Engineer: The target is sugar fermentation stimulation protein B, a Ner-like protein from Enterobacterales: MNNVRNDWHQADIIAALRKRGTTLAAVSREAGLSSSTLANTLSRPWPKGEWIIANYLEIYPSEIWPSCYFDS

The starting design is an 81-residue minibinder: SSKSVSVKESVEIFSQLAEVAKKRGDNGKYNFFRKLLKHLSAEVLEMFSGLVKELQKKGLSESEIARIVFKALKKYLESDQ

Predicted complex (target, then binder):
Amino acid sequence: MNNVRNDWHQADIIAALRKRGTTLAAVSREAGLSSSTLANTLSRPWPKGEWIIANYLEIYPSEIWPSCYFDS
Amino acid sequence: SSKSVSVKESVEIFSQLAEVAKKRGDNGKYNFFRKLLKHLSAEVLEMFSGLVKELQKKGLSESEIARIVFKALKKYLESDQ
Repeated sequence: MNNVRNDWHQADIIAALRKRGTTLAAVSREAGLSSSTLANTLSRPWPKGEWIIANYLEIYPSEIWPSCYFDS
Repeated sequence: SSKSVSVKESVEIFSQLAEVAKKRGDNGKYNFFRKLLKHLSAEVLEMFSGLVKELQKKGLSESEIARIVFKALKKYLESDQ
């Protein structure tokens, strides 16, 4: 059973942020971006946005989106 | 943010990635990693060095790590669009 491609669902990302007392909109503003900017990361590829989210969660983006980093 | 990887260690990591690319004859990746050592901020170097160490812990080969990090870093630097 191969779990390398088990990317997090958008809901899991949002829930993980809420467990740390924040939201996508708040993280986006703290990074100097508009409130909606990081939501675009969840709908289209944006590596800098992915790193911003991953850094707030204190994990690497390869854990959240393994399909983008490892062979399919 | 954690600063577990020093700037000196980060430079050594990227120099090793460049040498892996050179040994494989991939002059494009070699030049990419070598030039980046002169131009990346310490913060970005530390971020991607941490990724290298995480991939090493997962048991990936040097060539796989170089490929993954090259792709990820190139996309990161291009993501202003």

Where do they meet?

Analyst: Binder helices 3 and 4 cover the target's aromatic W51, Y60, Y69 and F70, along with its P47 and K48. Binder R67 and D80 form salt bridges to target D71 and K48, respectively. Every structure and binding effect here is computed, not measured.

Engineer: Binder I68, in helix 4, rests against target Y69 and F70. Does binding get worse or better with I68W?

Analyst: Far worse, by prediction. The mutant has no reliable placement on the target, perhaps because tryptophan is too bulky beside those rings.

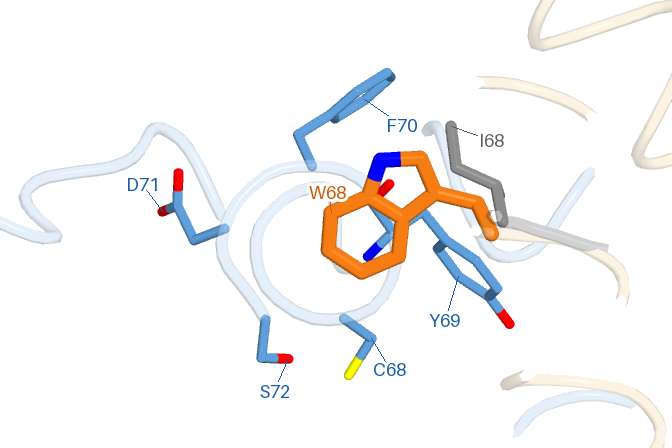
I68W near target C68 through S72, with the old side chain gray, the new one orange and target residues blue. Only one of the repeated predictions is pictured each time, with dashes for its possible hydrogen bonds; the text counts only contacts that most of the models share.

Engineer: Binder E54, in helix 3, lies against target Y60. Can E54H be regarded as beneficial?

Analyst: Yes, it is predicted to be, and this mutant becomes the current lead. Histidine keeps the Y60 contact and also touches and hydrogen-bonds to target E63, which gains a salt bridge with binder K58. Removing a negative charge near E63 probably helps.

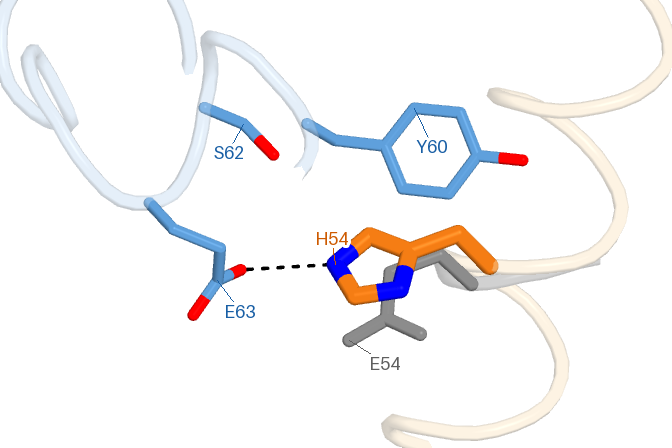
E54H beside target Y60, S62 and E63.

Engineer: Binder I68 touches target Y69 and F70, and A72, a turn along, touches Y69. Tell me plainly whether I68F with A72M helps or harms.

Analyst: It harms predicted binding severely, leaving no convincing bound arrangement. Both substitutions add bulk, which suggests crowding, but neither can be blamed alone.

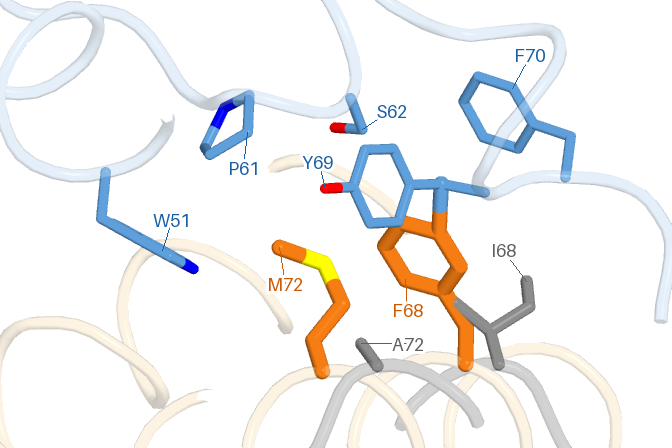
I68F and A72M with target W51, Y69 and F70.

Engineer: Binder Y76, in helix 4, nestles against target P47, K48 and W51. Tell me if Y76D compromises binding.

Analyst: Yes, predicted binding is badly compromised, and no dependable complex emerges. A short, charged aspartate presumably cannot replace the ring's broad packing surface.

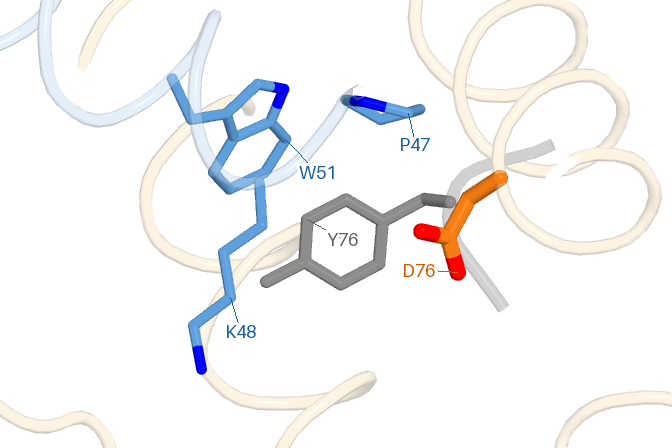
Y76D with target P47, K48 and W51.

Engineer: The backbone of binder G50, in helix 3, hydrogen-bonds to target Y60, while K71 in helix 4 grazes target C68 and D71. Is binding worse or better with G50Q plus K71E?

Analyst: Much worse, the predictions say. Q50 touches Y60 without the hydrogen bond, and E71 has no lasting contact. Binder L51, K58 and Y76 lose target Y60, E63 and P47, respectively. Glutamine may displace Y60, though this pair doesn't separate the two effects.

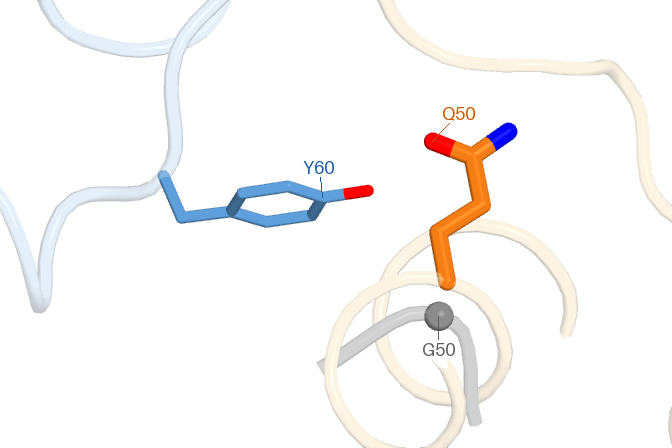
G50Q next to target Y60.

Engineer: Is G50D alone beneficial at that backbone contact with target Y60?

Analyst: No, it is computed to be strongly detrimental. Aspartate only brushes Y60, the hydrogen bond goes, and binder K58 and Y76 again lose target E63 and P47. Having no side chain probably lets glycine bring the helix close.

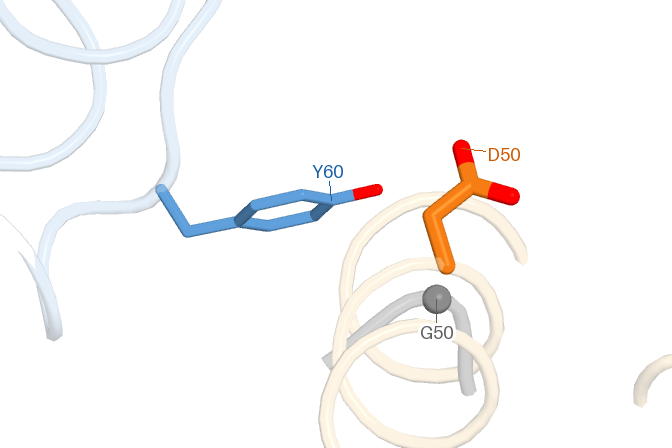
G50D next to target Y60.

Engineer: Binder K3, in the N-terminal loop, has no stable target contact. Does K3N help or harm?

Analyst: Neither, really, in the predictions, so it isn't kept. Asparagine finds no partner either.

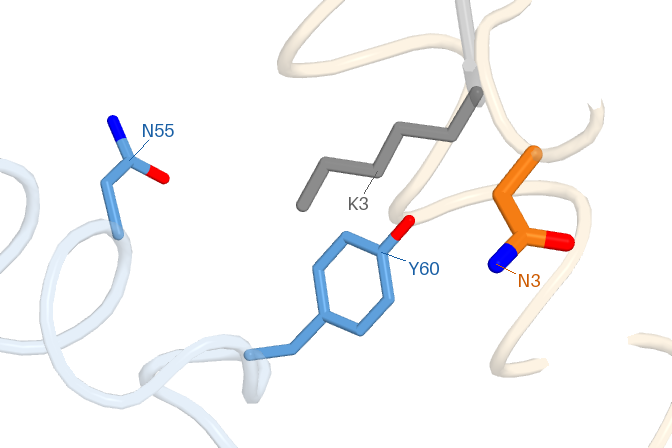
K3N with target N55 and Y60.

Engineer: In the binder's terminal loops, S2 has no regular partner, while D80 touches target K48 and forms a salt bridge with it. Does S2L with D80P compromise binding?

Analyst: It doesn't; it strengthens predicted binding, and both join E54H in the current lead. L2 lies across target E58, I59 and Y60. P80 gives up the salt bridge for packing and a backbone hydrogen bond with target W46, and binder S79 gains a backbone hydrogen bond to K48. Leucine may add nonpolar contact and proline may steady its loop, but the credit can't be divided.

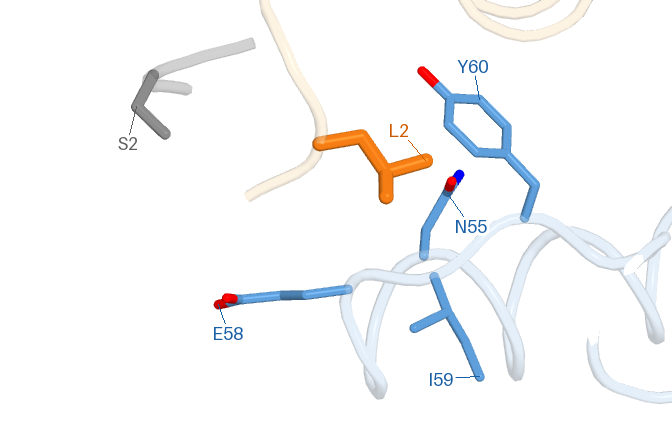
S2L with target N55, E58, I59 and Y60, the old binder laid onto the new pose.

Engineer: Binder E78, in helix 4, doesn't engage the target. Can E78A be called beneficial?

Analyst: No, its computed effect is inconsequential, and it is left out. Alanine makes no steady contact either. Binder L2 picks up target N55, without evident benefit.

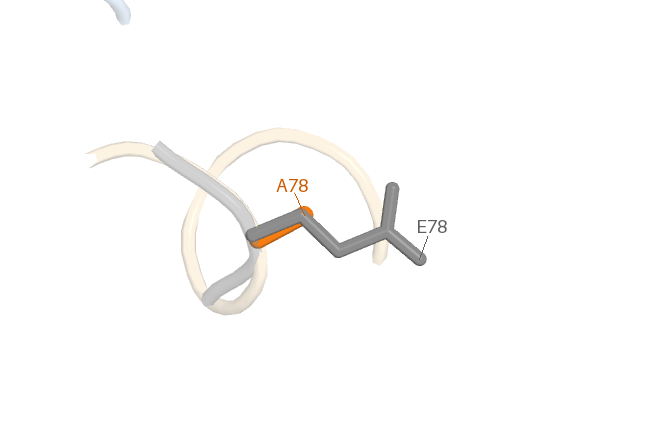
E78A, with no target residue close enough to draw.

Engineer: Back at binder G50 and its hydrogen bond to target Y60, is binding worse or better with G50Y?

Analyst: It is expected to be far worse, with no trustworthy pose. Amide, acid and aromatic replacements all appear in poor mutants, which suggests there is little room for a side chain.

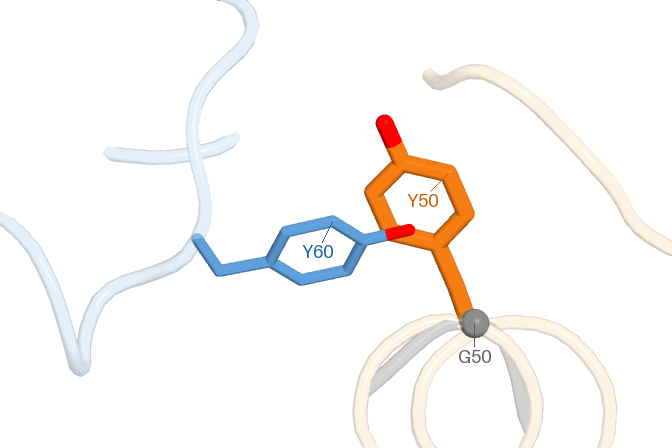
G50Y near target Y60, the mutant laid onto the earlier design's pose.

Engineer: Binder Y76 sits against target P47, K48 and W51. Does Y76F help or harm?

Analyst: Neither, as modelled, so tyrosine stays. Phenylalanine touches the same residues. Taken with Y76D, that suggests the ring matters and the hydroxyl is dispensable.

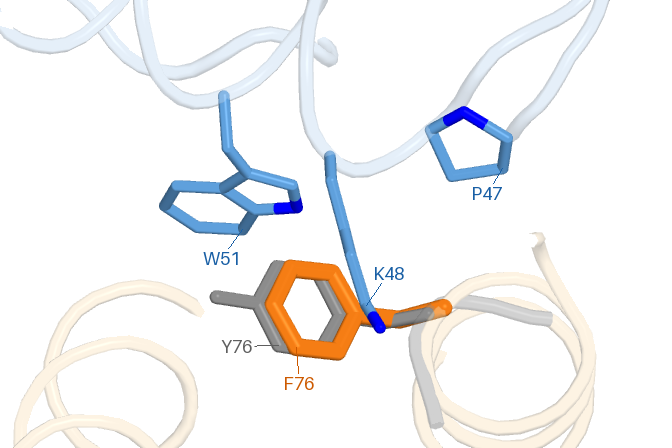
Y76F with target P47, K48 and W51.

Engineer: Binder M47, in helix 3, leans on target W51. Tell me if M47V compromises binding.

Analyst: Yes, heavily, by prediction, and the binder's placement becomes uncertain. Valine may be too short to reach the tryptophan, and its branching suits helices less well.

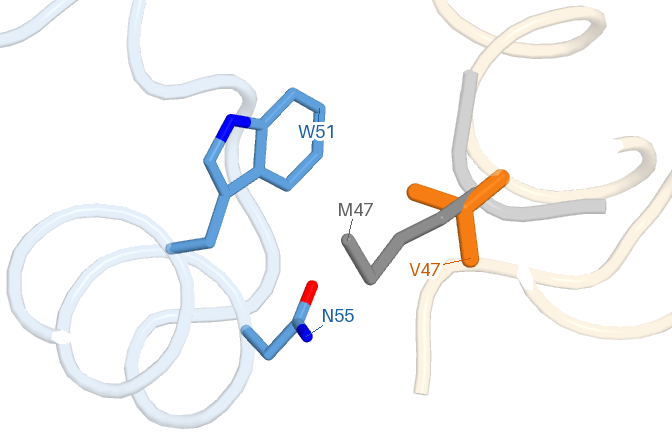
M47V with target W51 and N55.

Engineer: At the current lead's N-terminus, S1 makes a backbone hydrogen bond to target E58. Worse or better with S1N?

Analyst: Most likely neither; predicted binding hardly moves, and serine stays. Asparagine holds no steady contact, so that bond probably contributes little.

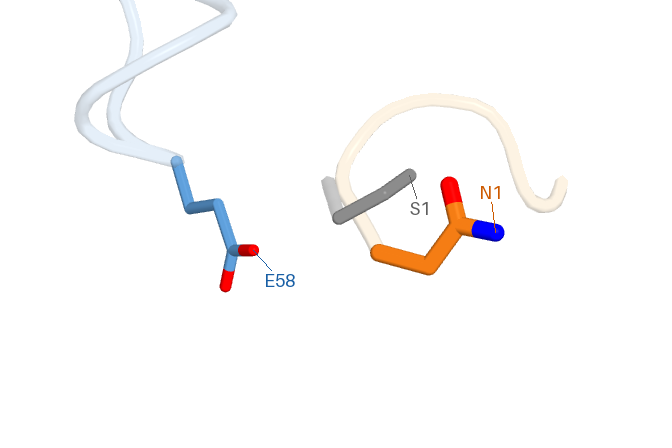
S1N near target E58.

Engineer: Binder F48, in helix 3, also presses on target W51. Would F48E be beneficial?

Analyst: No, it is predicted to be highly detrimental. No credible complex forms, plausibly because a charge replaces a nonpolar ring against the tryptophan.

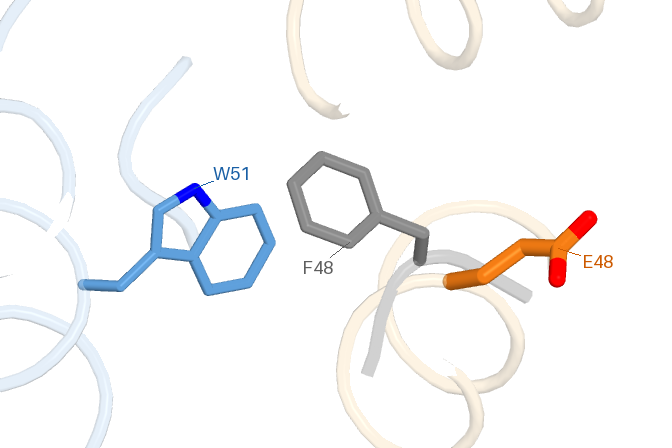
F48E beside target W51.

Engineer: Binder L51, in helix 3, touches target W51 and Y60. Plainly, does L51F help or harm?

Analyst: Neither, in computed terms, so leucine remains. Phenylalanine keeps both contacts and adds target S62 and Y69. Binder K75 gains target P47, but binder Y76 loses it, and binder L60 loses target F70. The gains and losses may cancel.

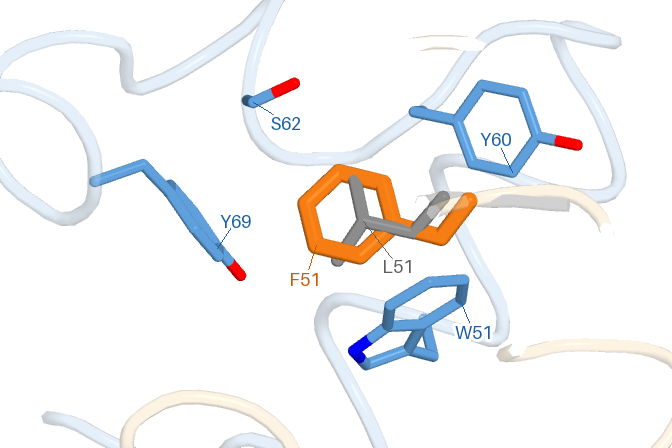
L51F among target W51, Y60, S62 and Y69.

Engineer: Binder E64, in helix 4, has no persistent target contact. Does E64R compromise binding?

Analyst: No, it strengthens modelled binding and enters the current lead. Arginine only skims target F70, so contacts don't explain the gain. The charge reversal might suit a site containing target E63 and D71.

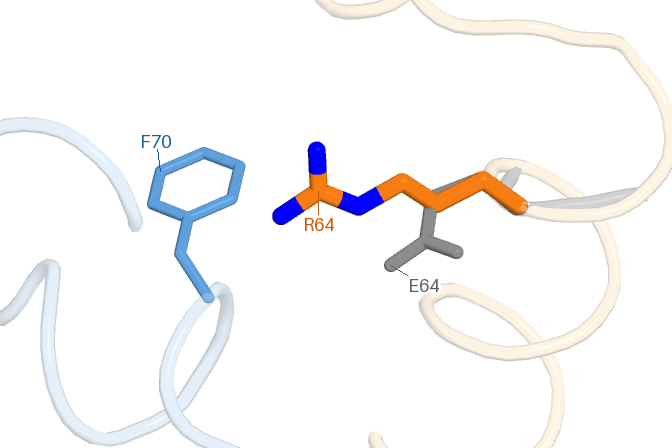
E64R near target F70.

Engineer: Binder L36 in helix 2 and V52 in helix 3 have no steady hold on the target. Is binding worse or better with L36A plus V52G?

Analyst: Neither, by prediction, and they aren't adopted. The smaller residues don't engage the target either, which probably explains it.

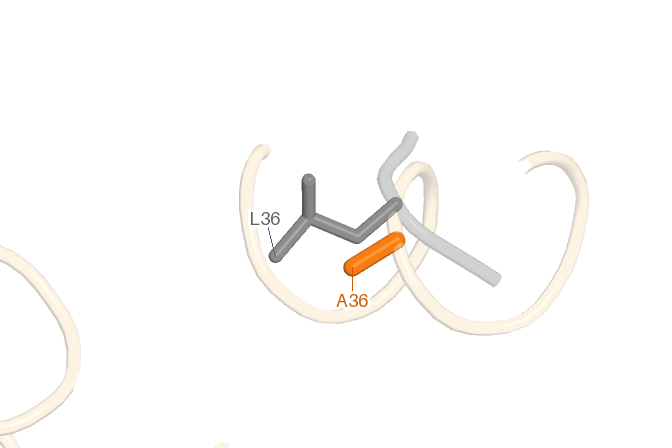
L36A, with no target residue close enough to draw.

Engineer: Which design comes out best overall?

Analyst: The one carrying S2L, E54H, E64R and D80P. It has a confidently modelled interface and is predicted to bind far better than the start: SLKSVSVKESVEIFSQLAEVAKKRGDNGKYNFFRKLLKHLSAEVLEMFSGLVKHLQKKGLSESRIARIVFKALKKYLESPQ

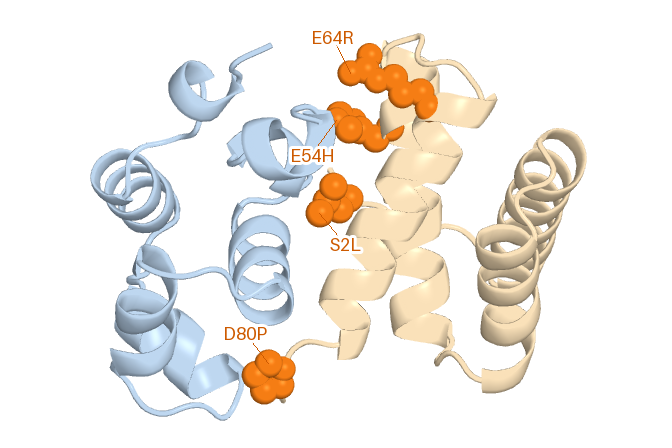
The final complex, target pale blue and binder pale orange, with side chains that differ from the start as orange spheres.

Engineer: What does this target want from a binder?

Analyst: The predictions favor closely fitted nonpolar side chains over its aromatic patch. That means binder M47 and F48 on target W51, leucine or phenylalanine at binder 51, and an aromatic ring at binder 76 against target P47, K48 and W51. They favor glycine at binder 50 beside target Y60, and compact binder I68 and A72 against target Y69.

Around that core, they favor histidine at binder 54, joining K58 at target E63, and arginine over glutamate at binder 64. Binder L2 and P80, as a pair, extend the interface to target I59 and W46. They argue against a side chain at binder 50, extra bulk around 68, valine at 47, and acids in place of the rings at 48 and 76.